# Editing a minibinder against an Abi family protein

The starting design is a helical minibinder of 81 residues that lays its first two helices, and the loop between them, against an Abi family protein from Pseudomonadota. All structures and binding effects described here are computed, and none has been measured.

Target sequence, possibly one domain of the protein: MDRSNSNLHSLQAQNPASPPVIDDAALEAALSADRFGRYLAWAGGDRARALDLYALNIRLSEALYPSLQMLEVVLRNRIHAIMSEAIAPDWLLRDDTLLVPHQAMQIATAVSELGRDTKAPTPSGIVAALTFSFWTTMLGPSYENLWQTHLHRIGRRRDGKGLRRKDFSAPLTPIRILRNRIAHHEPVLSWNLPGHHQAMHRLTGWLSPGAATWCFTFDRFVAVCPSTRIGLLNN

Starting binder sequence: SEDLEEVRKNIRVPFSIIDPLDTRRDMVELLQIFAHDSKALLSKEDYEELEREVKEIIEEGKSVPEMIRRFKKVLRRVEAL

Co-folded model of the target and the binder:
Amino acid sequence: MDRSNSNLHSLQAQNPASPPVIDDAALEAALSADRFGRYLAWAGGDRARALDLYALNIRLSEALYPSLQMLEVVLRNRIHAIMSEAIAPDWLLRDDTLLVPHQAMQIATAVSELGRDTKAPTPSGIVAALTFSFWTTMLGPSYENLWQTHLHRIGRRRDGKGLRRKDFSAPLTPIRILRNRIAHHEPVLSWNLPGHHQAMHRLTGWLSPGAATWCFTFDRFVAVCPSTRIGLLNN
Amino acid sequence: SEDLEEVRKNIRVPFSIIDPLDTRRDMVELLQIFAHDSKALLSKEDYEELEREVKEIIEEGKSVPEMIRRFKKVLRRVEAL
């Protein structure tokens, strides 16, 4: 058995002018068998390729974070601004039937969590504690009447024309799931990431053209995303 | 609801992303989104059948591939309505 590679690894680590040689077995031991197994299947058993795909997934997840964060922050703040104006600054705390029961429970949970941290349940605190799924549900079909009366004001098309609620709800469903996968460090390489990235940018632009323009100045997704289809076996 | 465009989008979106899903958490999330949105889009009678089917997939699903197969069957049935 050839042991020269282990000696080379040690020598190269002591010589910074040479690129480091990575011990794939030690790296794979650091990764979970279930998570690495997905990449190994995609690589057709090629372990070097599996590690390359794993690294690509990290880099793409990182590159999507600015678009995801900006969309989430702008969406929740626009909804909160419109509802604050139309109903009241404390609309999330009001004891009425404005929201579906599941969202009322999410608010109660957020209030309880703030109380455990000895924080007052202020409107701004509750807004920050609610999940992306809470805000995307506000644009679902259950809220068509609220859209017609108030929520249509959260955004405009680029040409100044109004938007339909379904123009948000259809692209938001996959974005919501994708965002949760990234947060849980799940693989996303089989997703249509360019299409979802474009949708995130479009939706942010409808909500706040300035936020979209600003986000684009530091968005690295187009530079990071491979220009050709990612080859995945056993998908 | 009489908005056939949104009913079709509500079906098309799960079809577009279901095959990459490989965790129970993501499948349950997608099933719950679909059921919640369908409540506002379908007749009471059609929704009650759909709600039962979704609940059964969540409660009885033994694996993600099985849940995908059952969900696709539900999606095709609702599409045929």

At one end of the interface, binder Asp3, Glu5 and Glu6 form salt bridges with a basic patch made of target Arg164, Arg165 and Lys166. In the middle, binder Val13, Ile17, Leu30 and Ile33 cover the target surface around Thr173, Pro174 and Ile177. At the other end, binder Pro20 and Leu21 rest on target Trp191, while binder Asp22 and Asp26 pair with target Arg181. The last turns of helix 2 lie over target Pro141.

Each candidate is built on the current lead, which at first is the starting design.

## Candidate 1: V7I

V7I, placed in the current lead, seems from the prediction to be strongly unfavorable to binding. Neither valine nor isoleucine keeps a target contact at this helix 1 position, but binder Asp3 loses its salt bridge to target Lys166. The extra methyl group may disturb how the start of the helix sits, though the contacts hardly explain so large a drop. Val7 stays.

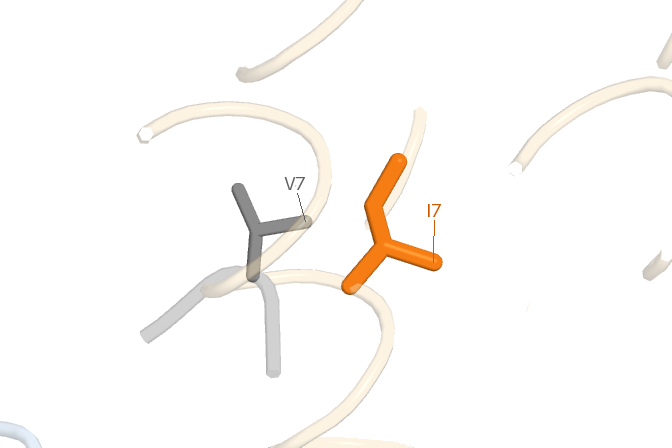
V7I, with the old side chain gray and the new one orange; target residues, blue in these close-ups, are too distant to appear here. Each close-up shows one of several predicted models, with close polar atoms joined by dashes; the text follows the consensus of the predictions, so the two can differ.

## Candidate 2: K9E

Against the current lead, the K9E variant roughly ties on predicted affinity. Lys9, in helix 1, sits near the similarly charged target Arg164, whereas glutamate packs against target Ala170. Meanwhile, binder Val13 loses touch with target Pro174, and binder Ile17 with target Trp191. Relieved repulsion and lost packing may cancel out. The edit is not carried forward.

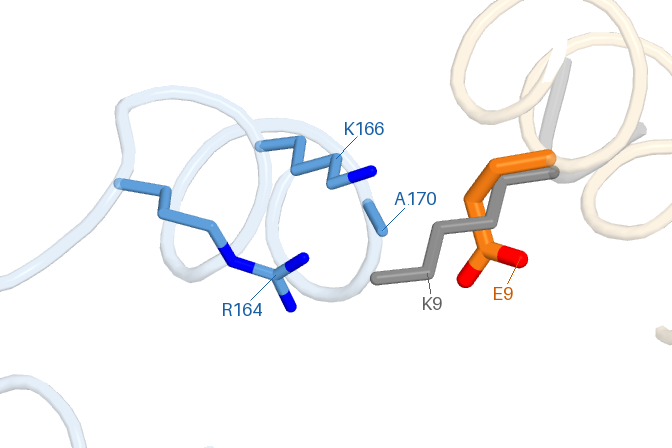
K9E beside target Arg164, Lys166 and Ala170.

## Candidate 3: I33W

I33W, compared with the current lead, is predicted to reduce affinity sharply. Ile33 in helix 2 fits against target Arg176 and Ile177, and with tryptophan there the binder cannot be placed reliably. The indole ring is probably too bulky for this central site, so Ile33 remains.

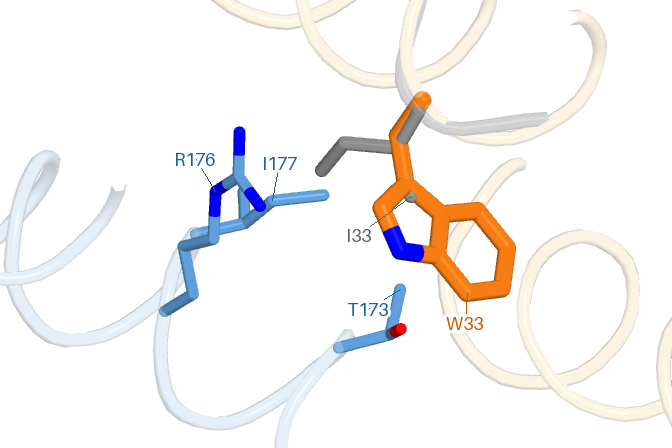
The I33W variant laid onto the earlier design's pose, with target Thr173, Arg176 and Ile177.

## Candidate 4: L30P

Adding L30P is expected to make binding much weaker. Leu30 lies against target Ile177, while the variant has no dependable bound arrangement. Proline lacks both leucine's reach and a backbone hydrogen bond donor, so it likely removes packing and distorts helix 2. The edit is dropped.

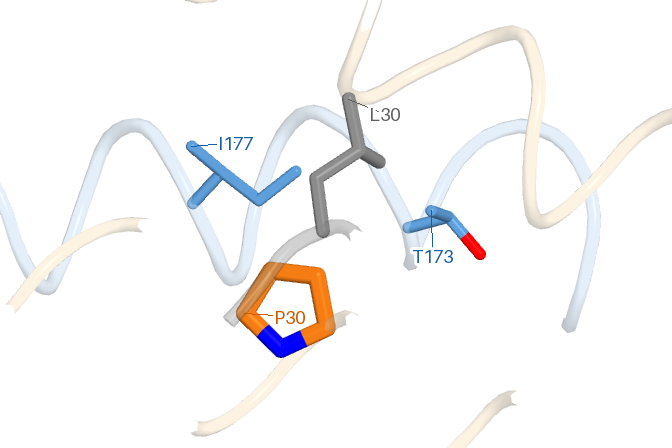
L30P with target Thr173 and Ile177.

## Candidate 5: P20V

Here is how the P20V variant comes out: it is predicted to bind the target better. Pro20, at the end of helix 1, touches target Trp191. Valine keeps that contact and also reaches target Ser190, although binder Val13 slips off target Pro174. A branched nonpolar side chain may cover this target loop more fully than the proline ring does. This candidate becomes the current lead.

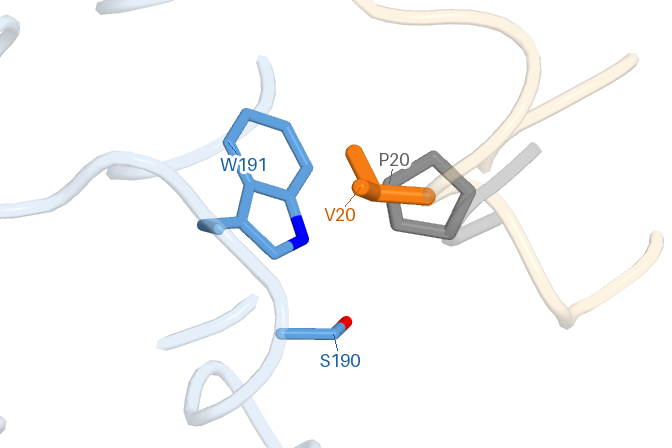
P20V next to target Ser190 and Trp191.

## Candidate 6: A80E

In the current lead, A80E appears inconsequential for modelled binding. The position lies in helix 4, near the binder's C-terminus, and neither residue engages the target, which fits the lack of effect. Ala80 is retained.

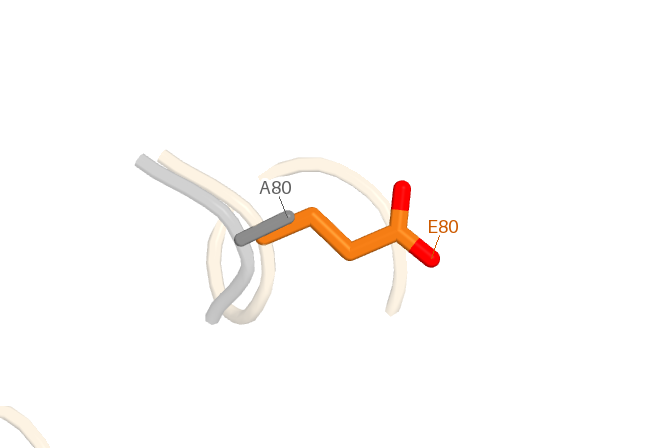
A80E, with no target residue near enough to draw.

## Candidate 7: D46E

Against the current lead, the D46E variant loses heavily on computed affinity. Asp46 in helix 3 has no lasting target contact, yet lengthening it by one methylene leaves the binder's placement uncertain. The interface contacts do not explain this, though an effect on the binder's own fold is possible. The edit is set aside.

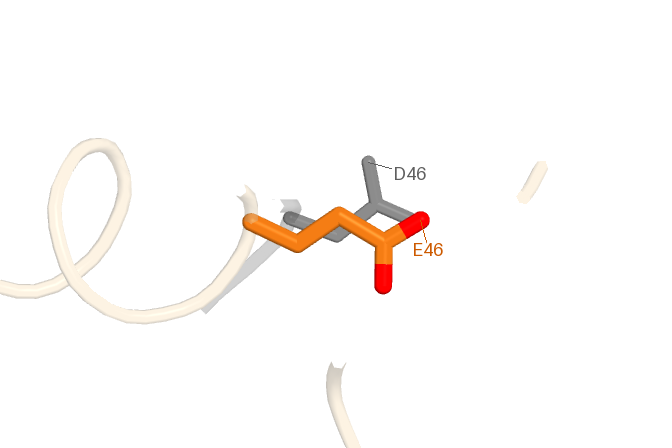
D46E, with no target residue within drawing range.

## Candidate 8: D37H

Relative to the current lead, D37H is predicted to lower affinity greatly. Both aspartate and histidine lean on target Pro141 from helix 2, but binder Ile17 loses target Trp191. That contact also disappears in candidate 2 without a net penalty, so it is an incomplete explanation. The site may prefer a small or negatively charged side chain. Asp37 stays.

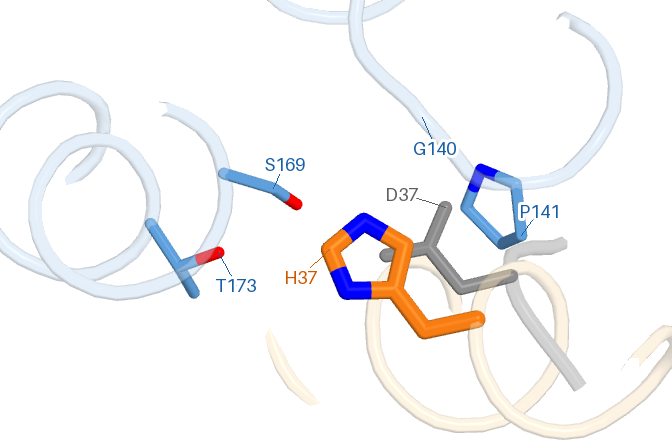
D37H among target Gly140, Pro141, Ser169 and Thr173.

## Candidate 9: E6R

Introducing E6R is expected to weaken binding severely. Glu6 in helix 1 forms a salt bridge with target Arg165 and packs against target Pro141 and Lys166, despite lying near target Glu144. Arginine holds none of these contacts. Binder Lys9 also comes close to target Lys166, binder Ile17 leaves target Trp191, and binder His36 picks up target Thr137. Replacing a salt bridge with positive charge beside the basic patch is the likely cost. The edit is rejected.

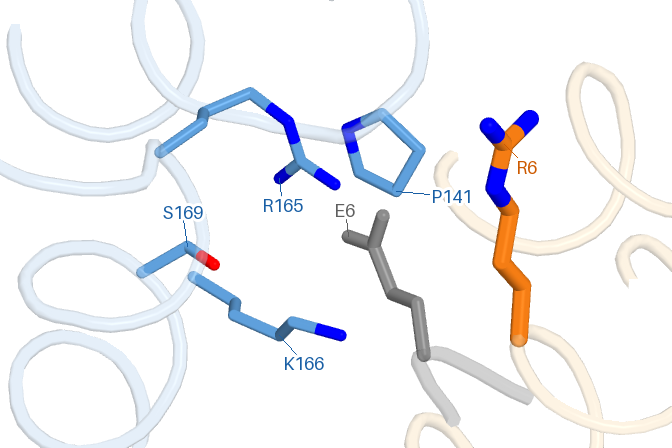
E6R with target Pro141, Arg165, Lys166 and Ser169.

## Candidate 10: E6N

For the E6N variant, the prediction is that it binds worse than the current lead. Neutral asparagine also gives up the contacts of Glu6, and binder Ile17 again parts from target Trp191. The penalty is smaller than with arginine, suggesting that losing the glutamate hurts and reversing its charge hurts further. Glu6 is kept.

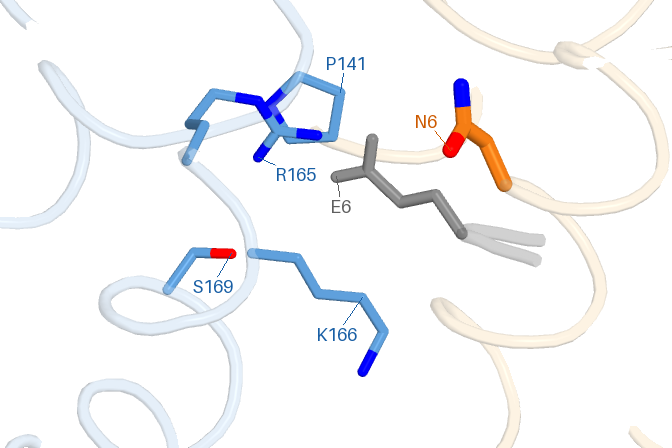
E6N with target Pro141, Arg165, Lys166 and Ser169.

## Candidate 11: D26Q

D26Q, placed in the current lead, looks highly unfavorable to predicted binding. Asp26 in helix 2 touches target Ile177 and forms a salt bridge with target Arg181. Glutamine still lies against that arginine and hydrogen bonds to it, but the charge pairing and the Ile177 contact go. A neutral hydrogen bond appears to be a poor substitute, even with binder Val13 back on target Pro174. Asp26 remains.

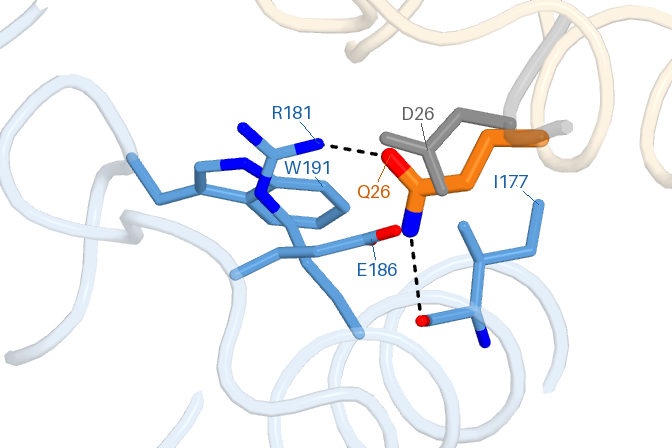
D26Q near target Ile177, Arg181, Glu186 and Trp191.

## Candidate 12: D22L

The D22L variant loses to the current lead on modelled affinity by a wide margin. From the loop between helices 1 and 2, Asp22 forms salt bridges with target Arg38 and Arg181. With leucine, no trustworthy pose emerges. A hydrocarbon side chain cannot balance these arginines, so the loop probably loses an anchor. The edit is discarded.

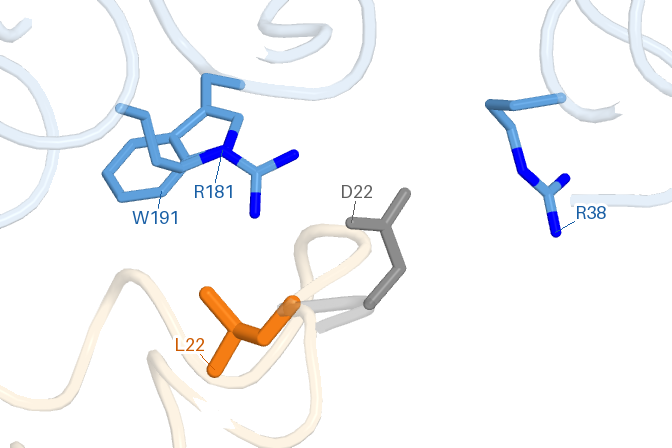
D22L with target Arg38, Arg181 and Trp191.

## Candidate 13: N10K

N10K, compared with the current lead, is predicted to cut affinity steeply. Asn10 in helix 1 makes no persistent target contact, and lysine only grazes target Pro141 and Ser169. Binder Val13 regains target Pro174. These changes do not account for the result, though a longer, positive side chain may be unwelcome near the basic patch. Asn10 stays.

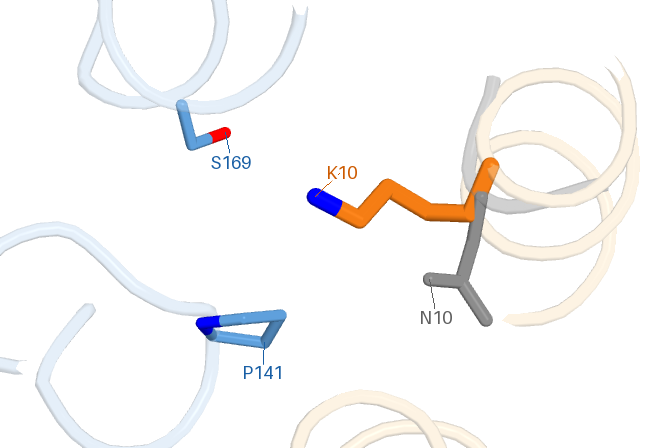
N10K beside target Pro141 and Ser169.

## Candidate 14: E5R

Adding E5R is expected to leave binding about the same. Glu5 in helix 1 pairs with target Arg164 and Lys166, whereas arginine holds no target contact, and binder Lys9 ends up near target Lys166. These salt bridges may be worth little because they lie exposed near the binder's N-terminus. The current lead is unchanged.

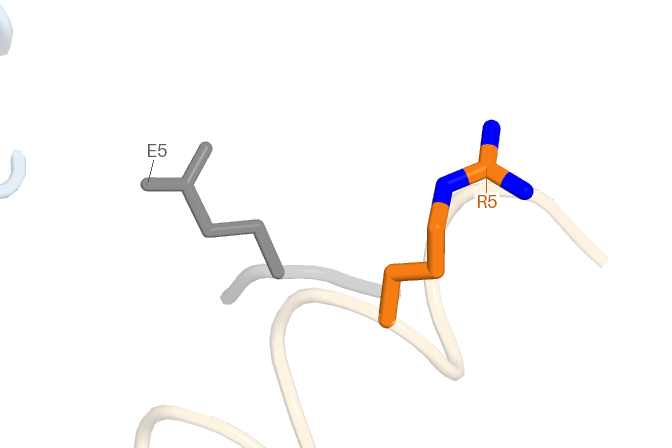
E5R, with the old binder laid onto the new pose and no target residue close enough to show.

## Candidate 15: K9E

Here is the result for K9E, now in a binder carrying Val20: it is predicted to bind better than the current lead. As before, glutamate removes the positive charge near target Arg164 and rests on target Ala170. This time no packing is lost elsewhere, which may let the relief of repulsion show through. The contact between binder Val13 and target Pro174 is already absent, so it cannot be forfeited. K9E/P20V becomes the current lead.

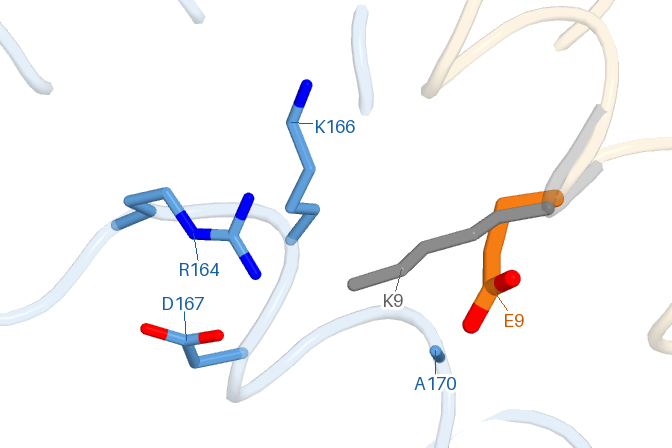
K9E with target Arg164, Lys166, Asp167 and Ala170.

## Candidate 16: P14I

P14I, placed in the current lead, appears favorable to computed binding. Neither residue has a stable target contact, but the surrounding interface shifts. Binder Glu9 trades target Ala170 for a salt bridge with target Lys166, binder Val13 returns to target Pro174, and binder Glu6 is no longer close to target Glu144. Binder Ile33 gives up target Ile177. Removing a proline from within helix 1 plausibly makes the helix more regular and repositions its binding face. The edit is kept.

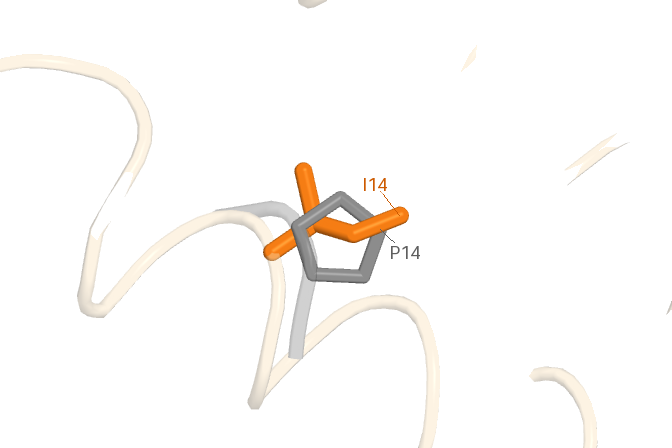
P14I, with no target residue close enough to appear.

## The design carrying K9E/P14I/P20V

The best design overall combines K9E/P14I/P20V. It is predicted to bind far better than the starting design, and its interface is modelled with confidence.

Final binder sequence: SEDLEEVRENIRVIFSIIDVLDTRRDMVELLQIFAHDSKALLSKEDYEELEREVKEIIEEGKSVPEMIRRFKKVLRRVEAL

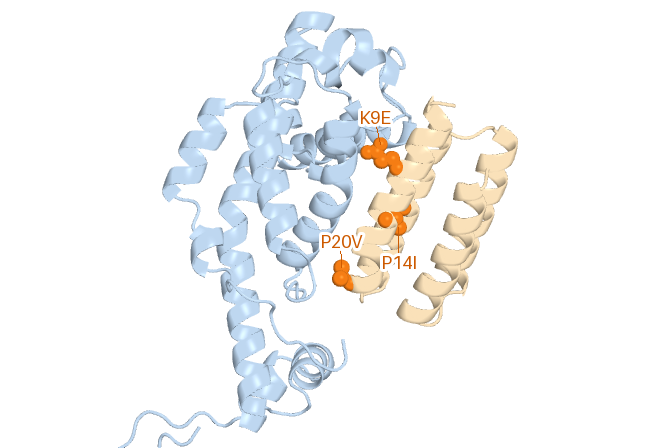
The whole final complex, with the target pale blue, the binder pale orange and the K9E/P14I/P20V side chains as orange spheres.

## What this target wants from a binder

The predictions favor acidic side chains facing the target's basic residues: binder Glu6 at Arg165, Glu9 at Lys166, Asp22 at Arg38 and Arg181, and Asp26 at Arg181. Every replacement tried at binder positions 6, 22 and 26 is costly, whereas the salt bridges of Glu5 appear dispensable.

They also favor moderately sized nonpolar side chains on unbroken helices. Binder Val13, Ile17, Leu30 and Ile33 cover the target helix around Thr173, Pro174 and Ile177, and binder Val20 and Leu21 cover target Trp191. Isoleucine at binder position 14 and valine at 20 are each preferred to proline. Binder Asp37, Ala40 and Leu41 complete the interface at target Pro141.

The binder changes to avoid, according to the predictions, are proline at position 30, tryptophan at 33, histidine at 37, and positive charge at 6 or 10. Even conservative edits outside the contact surface need checking, since V7I and D46E each carry a large predicted penalty.